The starting design is an antibody Fv set against two helices and neighboring loops of its target, a YdhG-like domain-containing protein from Alphaproteobacteria.

Target: MSDVQAYLDALPSVTRDSIDALRSIVKAAGPDLHESIKWNAPSFALDCEDRITLGVERKGGVRAVLHRGSKRVEDHFTFDDPDGLAKWPSPDRGVLIFADASAVNANRQSLKILFTRWLEATH

Starting design: VH: DVKLVESGGGLVKLGGSLKLSCAASGFEFLLYSMSWVRQTPEKRLELVATIGVSGNNAYHPDTMKGRFTISRDNAKNTLYLQMSSLKSEDTALYYCARVSLFRGLAMDYWGQGTTLTVSS VL: DVVMTQTPLSLPVSLGDPASISCRSSQSVVNKNGINFLHWYLQKPGQSPKLLIYKASNRASGVPDKFSGSGSGTDFTLKISRVEAEDQGVYFCSQSLQLPYTFGGGTKLEIK

Predicted structure:
């Protein structure tokens, strides 16, 4: 049993459905991403750099975090989020929050495009 | 099966214009950056242009800048190259190529190419 | 632009012998994580180029294990352990770390 499978098996079913919906979209955007448990949640890496990390919200719901890994990167990075799908506490860190799997799936195509653009921008 | 089929090549006078197309099938076009690469009569390979998945992030080498414009239509799974102010050194076989992010931006599939001949 | 220099330009080999092709870049093509953005393509006579090796040492799908890539930074080698007639063609190295992506001048491998 993989660490990711063990993580999923430990979730309440509603939360698992929401995380699996996000995982499905990330995998569609980047089929060759390496998935592992980082920061106690599924994390997806491009060339050994984690770029998208999922999570569970304290009050219910789930999140996806767009980021450039654990090491600080000093540059003039910019990224456009024209549909406002994420909140951006910094130019290279975006946080998307969803109440449930229905909210995730309602944004499926927009999320796939956003994630694909993120992976392209941060390779 | 991944297929890339270029079209639109031909004989064009110096200073003329031409638009190349590349029809893509057998893969999810939206997930891949795409490039135009040409092979000169001396058999050298040169990047002509490359474009990101959304079509908003295009790059043209300086020697092509202002004369060539790459674009894509994700609804039609088609890549384009608009060429203008054509010079004799633009005579080449033009390939459409799929760029794989996960293979380090290697061009993992190429079409058969379409020939542009620029006559004086 | 990153200049890619291949040696030799012409490589006649006897059937069944090993072959080795060198590619040198004018600048490093390795990123901060040790990933080499160096690729090898084979263009057989009358065909378009096909990806052979990506990221210096990874074989593309369907590529026999007689092909191996090695090297890092600026110096890279493609080896063919046993050359067959179907391996004839022009081999190109290419870098994708910096735009524009650039290609070597090619190495023509022929059975002598």
């Amino acid at each position: 049993m993989s660490d990711v499978q063990a993580y999923l098996d430990a979730l309440p079913s509603v939360t698992r459905d929401s995380i699996d919906a996000l995982r499905s979209i990330v995998k569609a955007a980047g089929p060759d991403l390496h998935e592992s448990i980082k920061w106690n949640a599924p994390s997806f890496a491009l060339d050994c750099e984690d770029r998208i990390t999922l999570g569970v919200e304290r009050k219910g719901g789930v999140r996806a975090v767009l980021h450039r890994g654990s090491k600080r990167v000093e540059d003039h990075f910019t990224f456009d989020d024209p549909d406002g799908l994420a909140k951006w506490p910094s130019p290279d860190r975006g946080v998307l929050i969803f109440a449930d799997a229905s909210a995730v799936n309602a944004n499926r195509q927009s999320l796939k495009i956003l994630f694909t653009r993120w992976l392209e921008a941060t390779h | 099966d991944v297929k890339l089929v270029e079209s639109g090549g031909g004989l064009v006078k110096l200073g003329g214009s031409l638009k190349l197309s590349c029809a893509a099938s057998g893969f999810e076009f939206l997930l891949y950056s795409m490039s135009w690469v040409r092979q000169t009569p001396e058999k050298r390979l040169e990047l002509v242009a490359t474009i990101g998945v959304s079509g908003n992030n295009a790059y043209h080498p300086d020697t092509m800048k202002g004369r060539f414009t790459i674009s894509r239509d994700n609804a039609k799974n088609t890549l384009y190259l608009q060429m203008s102010s054509l010079k004799s050194e633009d005579t080449a076989l033009y390939y459409c190529a799929r760029v794989s992010l996960f293979r380090g931006l290697a061009m993992d599939y190429w079409g058969q190419g379409t020939t542009l001949t620029v006559s004086s | 632009d990153v200049v890619m220099t291949q040696t030799p330009l012409s490589l006649p080999v006897s059937l069944g012998d090993p072959a080795s092709i060198s590619c040198r870049s004018s600048q490093s093509v390795v990123n901060k994580n040790g990933i080499n953005f160096l690729h090898w393509y084979l263009q057989k006579p009358g065909q378009s180029p096909k990806l052979l090796i990506y990221k210096a040492s990874n074989r593309a799908s369907g590529v026999p294990d007689k092909f191996s890539g090695s090297g890092s930074g600026t110096d890279f080698t493609l080896k063919i352990s046993r050359v067959e007639a179907e391996d004839q063609g022009v081999y190109f190295c290419s870098q994708s770390l910096q735009l524009p992506y650039t290609f070597g001048g090619g190495t023509k491998l022929e059975i002598k």

All structures here are computed, and each effect on binding is a judgment drawn from the predicted interface, not a measurement. Numbering runs sequentially along each chain.

In CDR-H1 and CDR-H2, VH E28 forms a salt bridge with target K112, VH L31 and V53 lie against target T116, and VH S33 hydrogen-bonds to target E120. CDR-H3 brings the hydrophobic VH L101, F102 and L105 to a patch around target L33, L46, L119 and H123. VL N33 and K55 meet the target's acidic E49 and D47, respectively.

## Variant 1: VH F102I/L105I

Q: VH F102 rests on target G30, D32, L33 and L46, and VH L105 on target H123. Should we prioritize VH F102I/L105I?

A: No; predicted binding falls. The variant has no reliable pose. Isoleucine, branching near the backbone, may fit poorly, but neither mutation can be blamed individually.

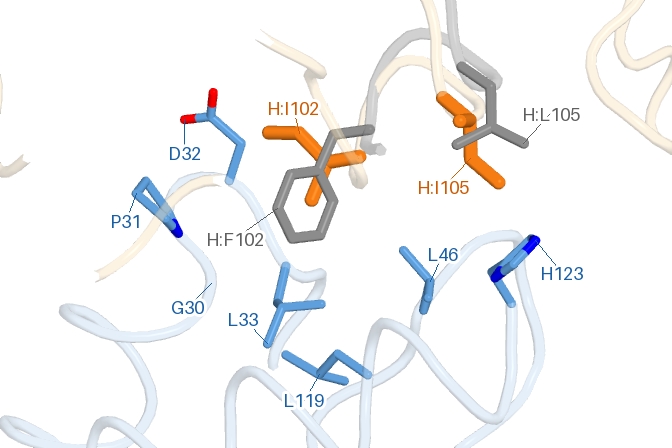
VH F102I/L105I near target L33, L46 and H123, with old side chains gray, new ones orange and target residues blue. These views use one predicted model apiece and draw its polar contacts as dashes; the text goes by what most predictions agree on, which may be fewer bonds.

## Variant 2: VH F102L

Q: Is the binder improved by VH F102L alone, replacing the ring that touches target L33 and L46?

A: It appears not; modelled binding worsens. Placement is again uncertain, suggesting that hydrophobicity alone does not satisfy this position.

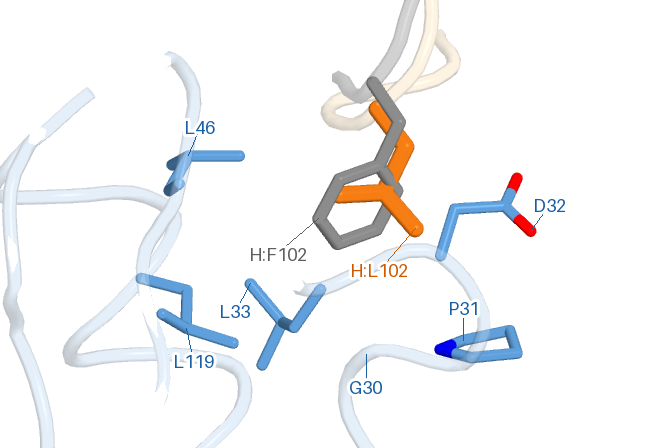
VH F102L beside target G30, D32, L33 and L46.

## Variant 3: VH F102T/VL N33H

Q: VH F102 still lies along the target's G30–L33 loop, and VL N33 hydrogen-bonds to target E49. Quick check on VH F102T/VL N33H: gain, loss, or wash?

A: A large predicted gain, making this the running best. VH T102 contacts target G30, P31 and L33 and hydrogen-bonds to the P31 backbone, while VL H33 keeps the bond to target E49. VH R103 gains a salt bridge with target D32, and VH S54 leaves target R117. A small hydroxyl-bearing residue plausibly suits the loop's exposed backbone, though either mutation could contribute.

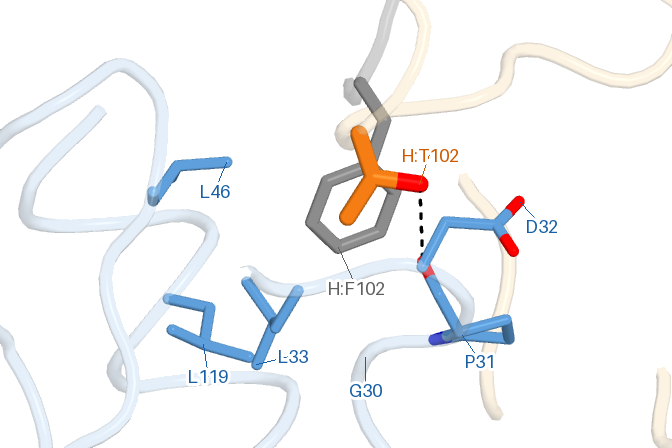
VH F102T beside target G30, P31, D32 and L33.

## Variant 4: VH L31R/VL F37W

Q: VH L31 now sits against target K112 and T116, and VL F37 grazes target D47. Does VH L31R/VL F37W deserve priority?

A: No; computed binding falls sharply. No dependable pose emerges. Arginine may be repelled by target K112, or tryptophan may crowd the interface.

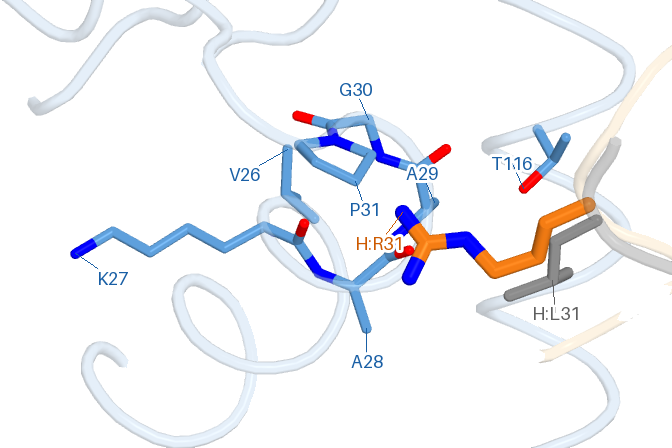
VH L31R, laid onto the earlier design's pose, near target A28, A29 and T116.

## Variant 5: VH E28W/L31S

Q: VH E28 pairs with target K112, which VH L31 also touches. Does VH E28W/L31S improve the binder?

A: It appears not; predicted binding is far worse. The binder cannot be placed confidently. Removing both a charge partner and a hydrophobic contact probably weakens its hold on this helix.

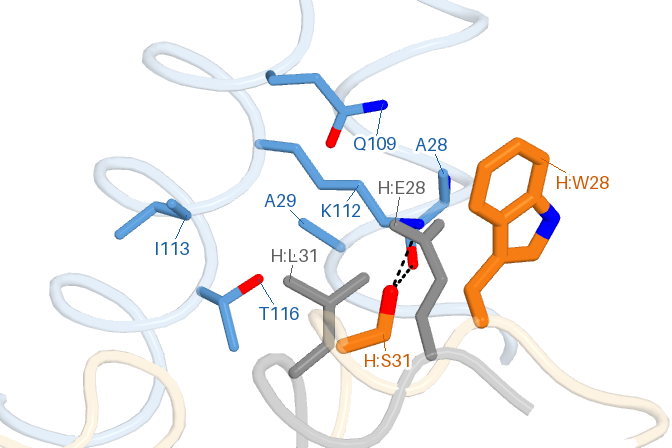
VH E28W/L31S near target Q109, K112, I113 and T116.

## Variant 6: VH L101F/T102G

Q: VH L101 nestles among target L46, L119, E120 and H123, while VH T102 bonds to target P31. Is VH L101F/T102G a gain, loss, or wash?

A: A large computed loss, with no trustworthy pose. Phenylalanine may be too bulky for the leucine's site, and glycine gives up the hydroxyl while possibly loosening CDR-H3.

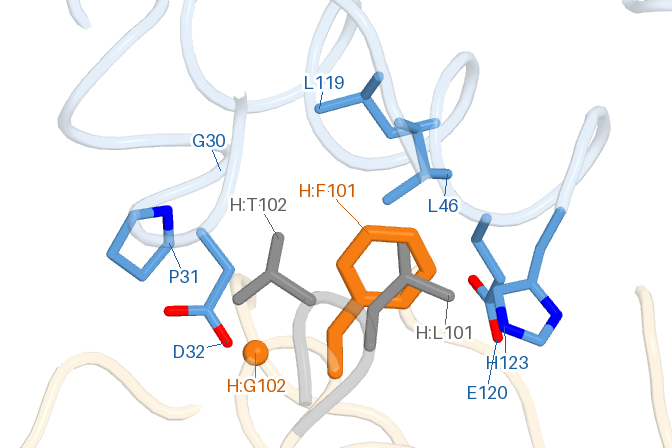
VH L101F/T102G near target P31, L46, L119 and H123.

## Variant 7: VH S54T/T102D

Q: VH S54 has no steady partner, and VH T102 bonds to the backbone of target P31. Should VH S54T/T102D move up our list?

A: No; binding is expected to drop steeply. The pose is unresolved. Charged aspartate cannot donate a hydrogen bond as threonine does and may repel target D32, although its effect is not isolated.

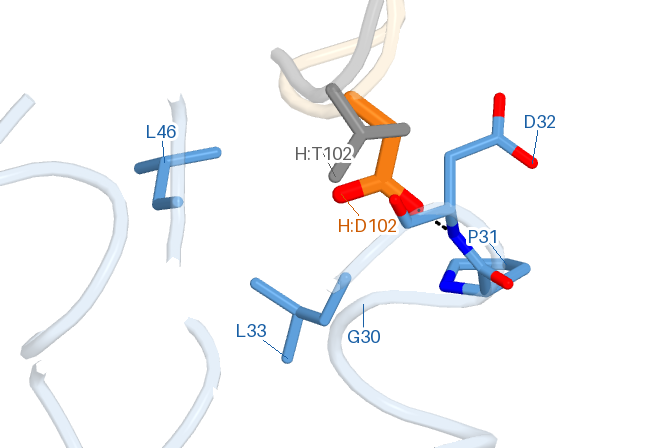
VH T102D beside target P31, D32 and L33.

## Variant 8: VH L31M/VL I35Y

Q: VH L31 touches target K112 and T116, and VL I35 touches target D47. Is the binder better with VH L31M/VL I35Y?

A: Apparently not; modelled binding worsens greatly. No convincing arrangement appears. Both replacements retain hydrophobic character, so shape may matter at one or both sites.

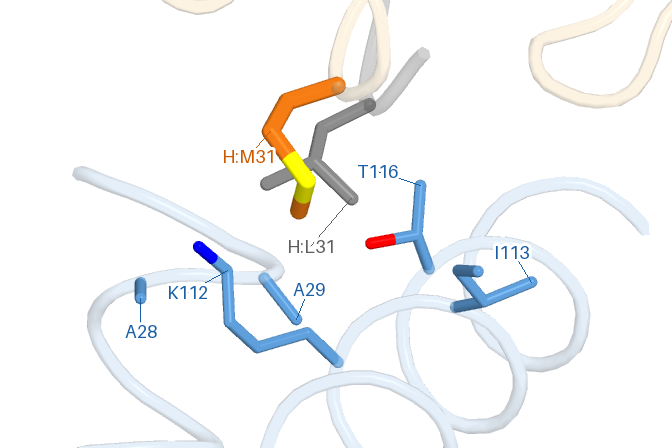
VH L31M near target K112, I113 and T116.

## Variant 9: VH G52K

Q: VH G52 only brushes target E120. What about VH G52K: gain, loss, or wash?

A: A large predicted loss. Lysine near glutamate looks attractive, but there is no reliable pose whose contacts could explain the result.

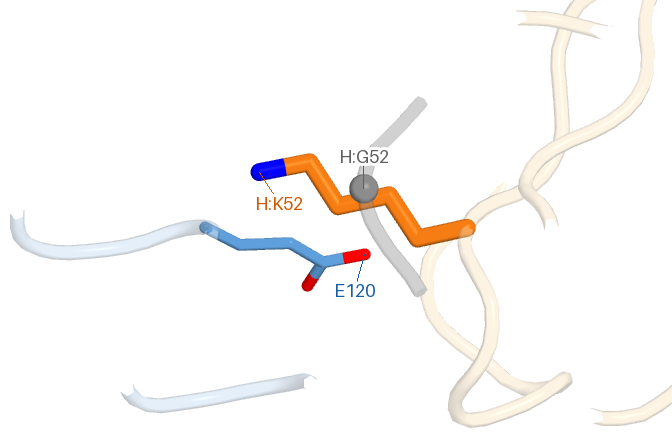
VH G52K beside target E120.

## Variant 10: VH L30E/G52K

Q: VH L30 leans on target I113, and VH G52 skims target E120. Is VH L30E/G52K worth prioritizing?

A: Yes; predicted binding rises, and this becomes the running best. VH E30 keeps the contact with target I113 and adds a hydrogen bond to target Q109, while VH K52 lies against target E120. Since VH G52K alone fares badly, VH L30E makes the difference here, perhaps through its new bond or by balancing the added charge.

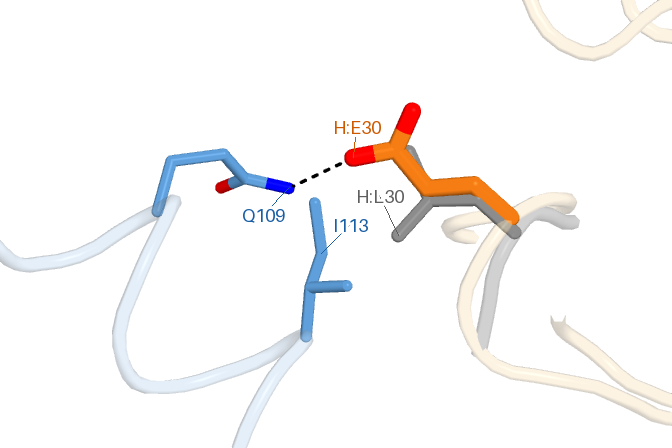
VH L30E beside target Q109 and I113.

## Variant 11: VH E28D/K52H

Q: VH E28 now bonds to both target Q109 and K112, and VH K52 touches target E120. Does VH E28D/K52H help?

A: It appears not; computed binding is much worse. VH D28 keeps the hydrogen bond to target Q109 but loses the K112 salt bridge, while VH H52 hydrogen-bonds to target E120. Aspartate seems too short for the bridge, though losing the lysine may also matter.

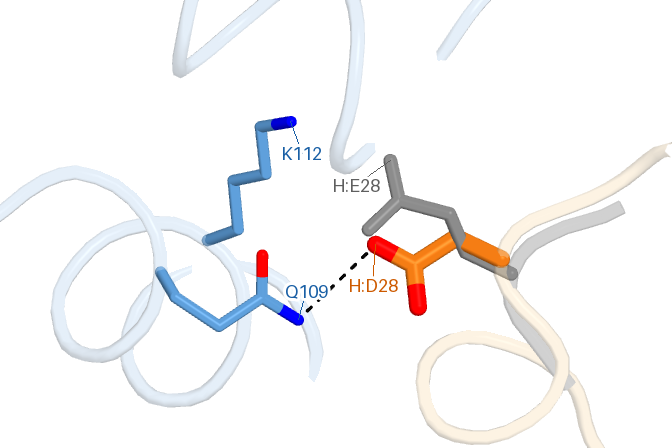
VH E28D beside target Q109 and K112.

## Variant 12: VH E30I/L31A

Q: VH E30 contacts target Q109 and I113, and VH L31 contacts target K112 and I113. Gain, loss, or wash for VH E30I/L31A?

A: A large modelled loss, leaving the placement uncertain. Isoleucine's side chain cannot hydrogen-bond and alanine covers little surface, so both probably weaken the grip on the helix.

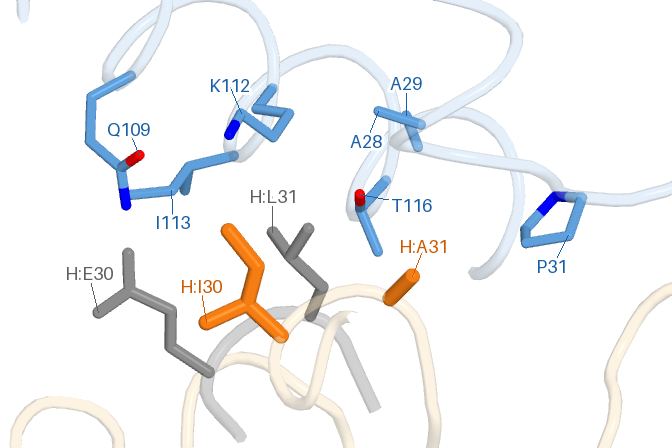
VH E30I/L31A near target Q109, K112 and I113.

## Variant 13: VH S54T/VL I35Y

Q: VH S54 lacks a lasting contact, and VL I35 rests on target D47. Should we prioritize VH S54T/VL I35Y?

A: No; expected binding falls. VH T54 reaches target R117 and VL Y35 touches target D47 and C48, but VH E28 loses its bond to target Q109. The added packing may shift the binder at that bond's expense.

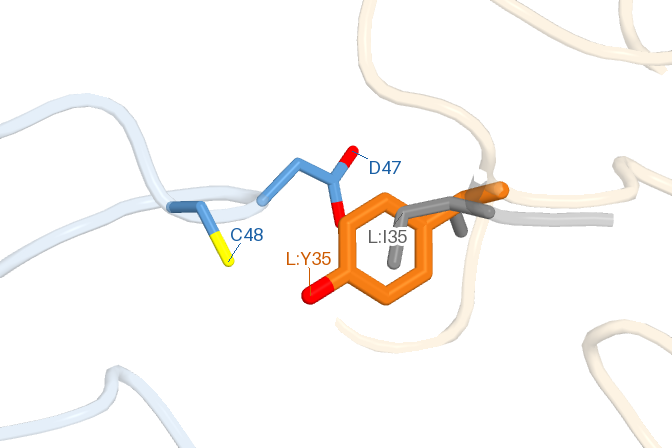
VL I35Y beside target D47 and C48.

## Variant 14: VH A58S/VL L99K

Q: Neither VH A58 in CDR-H2 nor VL L99 in CDR-L3 steadily touches the target. Is the binder improved by VH A58S/VL L99K?

A: It appears so; predicted binding improves, giving a new running best. Neither new residue makes steady contact, yet VH S54 gains backbone and side-chain hydrogen bonds to target E120, and VL K32 forms a salt bridge with target E49. The effect is probably indirect, through loop positioning.

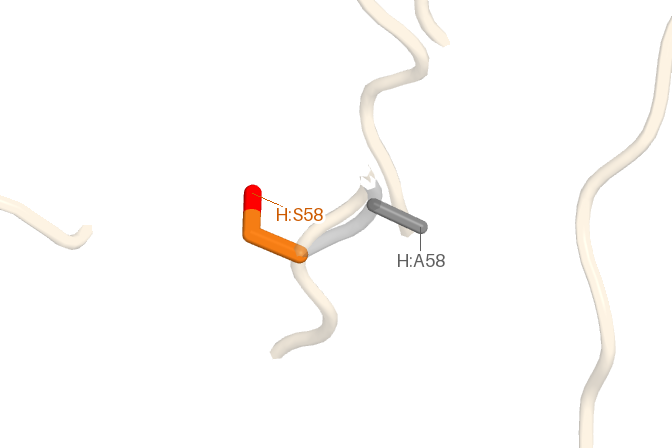
VH A58S, with no target residue close enough to be drawn.

## Variant 15: VH N57T

Q: VH N57, in CDR-H2, also has no regular target partner. Quick check on VH N57T: gain, loss, or wash?

A: A computed gain, carried into the running best. VH T57 makes no steady contact, and VH S54 loses its side-chain bond to target E120 while keeping the backbone one. These contacts do not explain the improvement.

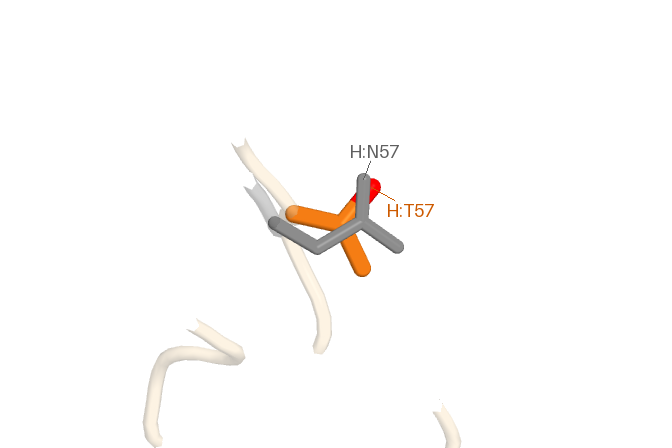
VH N57T, with no target residue near enough to show.

## Variant 16: VH L31K

Q: VH L31 lies against target K112 and I113. Should VH L31K be a priority to make?

A: No; predicted binding falls sharply, and no credible pose remains. This single mutation shows that the position matters in itself, probably because leucine supplies nonpolar packing where lysine puts a like charge beside target K112.

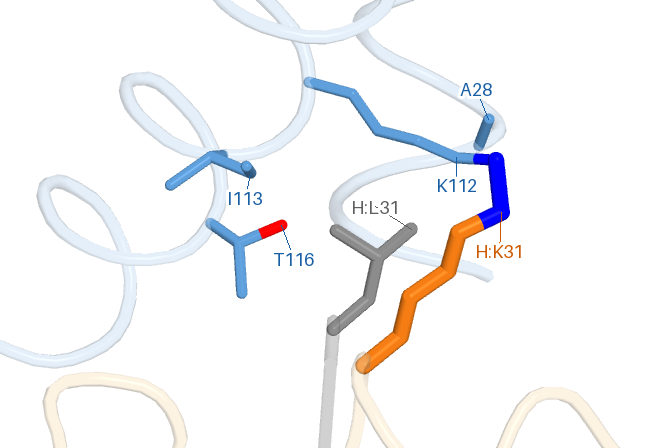
VH L31K near target K112, I113 and T116.

## Variant 17: VL K55H

Q: VL K55, in CDR-L2, forms a salt bridge with target D47. Does VL K55H improve the binder?

A: It appears not; modelled binding worsens. VL H55 hardly reaches target D47. VH S54 regains its side-chain bond to target E120, but VH E28 loses its bond to target Q109. Histidine, shorter and mostly neutral, is likely a poor substitute in the charge pair.

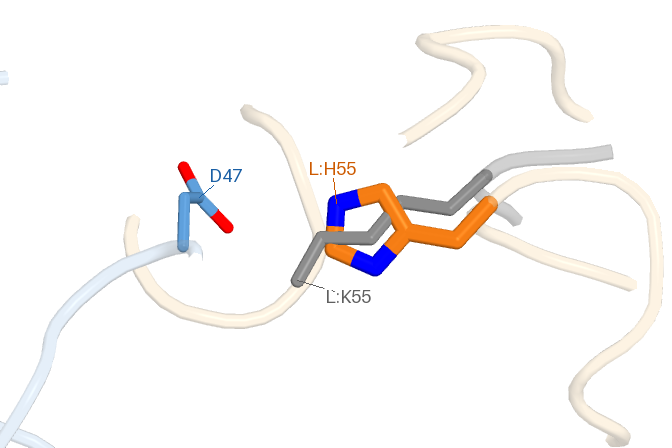
VL K55H beside target D47.

## The resulting design

The overall best is variant 15, carrying VH L30E/G52K/N57T/A58S/F102T and VL N33H/L99K. It is predicted to bind far better than the start, with a confidently modelled interface.

Final design: VH: DVKLVESGGGLVKLGGSLKLSCAASGFEFELYSMSWVRQTPEKRLELVATIKVSGNTSYHPDTMKGRFTISRDNAKNTLYLQMSSLKSEDTALYYCARVSLTRGLAMDYWGQGTTLTVSS VL: DVVMTQTPLSLPVSLGDPASISCRSSQSVVNKHGINFLHWYLQKPGQSPKLLIYKASNRASGVPDKFSGSGSGTDFTLKISRVEAEDQGVYFCSQSLQKPYTFGGGTKLEIK

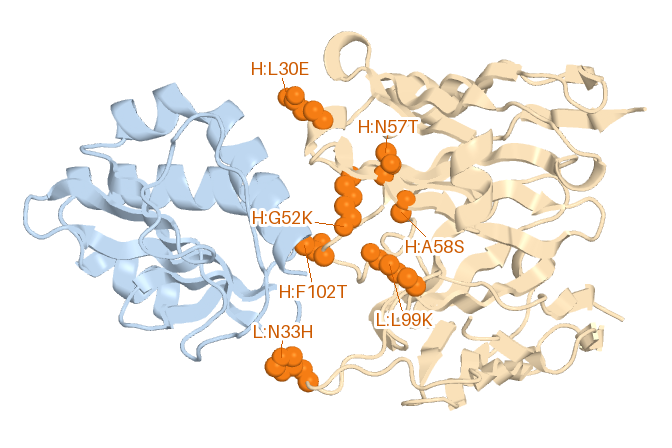
The whole final complex, with the target pale blue, the binder pale orange and side chains that differ from the start as orange spheres.

## What this target wants

Along the target's Q109–E120 helix, the predictions favor glutamates at VH 28 and 30, both reaching target Q109 and the former also K112, with leucine at VH 31. Target E120 takes hydrogen bonds from VH S33 and the VH 53–54 backbone. VH K52 sits there too, but is favored only alongside VH E30.

In CDR-H3, the favored arrangement keeps leucines at VH 101 and 105 near target H123, a small hydrogen-bonding threonine at VH 102 for the target P31 backbone, and VH R103 opposite target D32. The target's acidic D47 and E49 are met by VL K55 and K32, with VL H33 adding a hydrogen bond. Mutations without direct contact, such as VH N57T, can also help.

The predictions argue against positive charge at VH 31, and every variant replacing that leucine fares much worse. They also disfavor variants that shorten the salt-bridging side chains at VH 28 or VL 55, put leucine, isoleucine, glycine or aspartate at VH 102, or add aromatic bulk at the interface, although much of that evidence comes from paired mutations.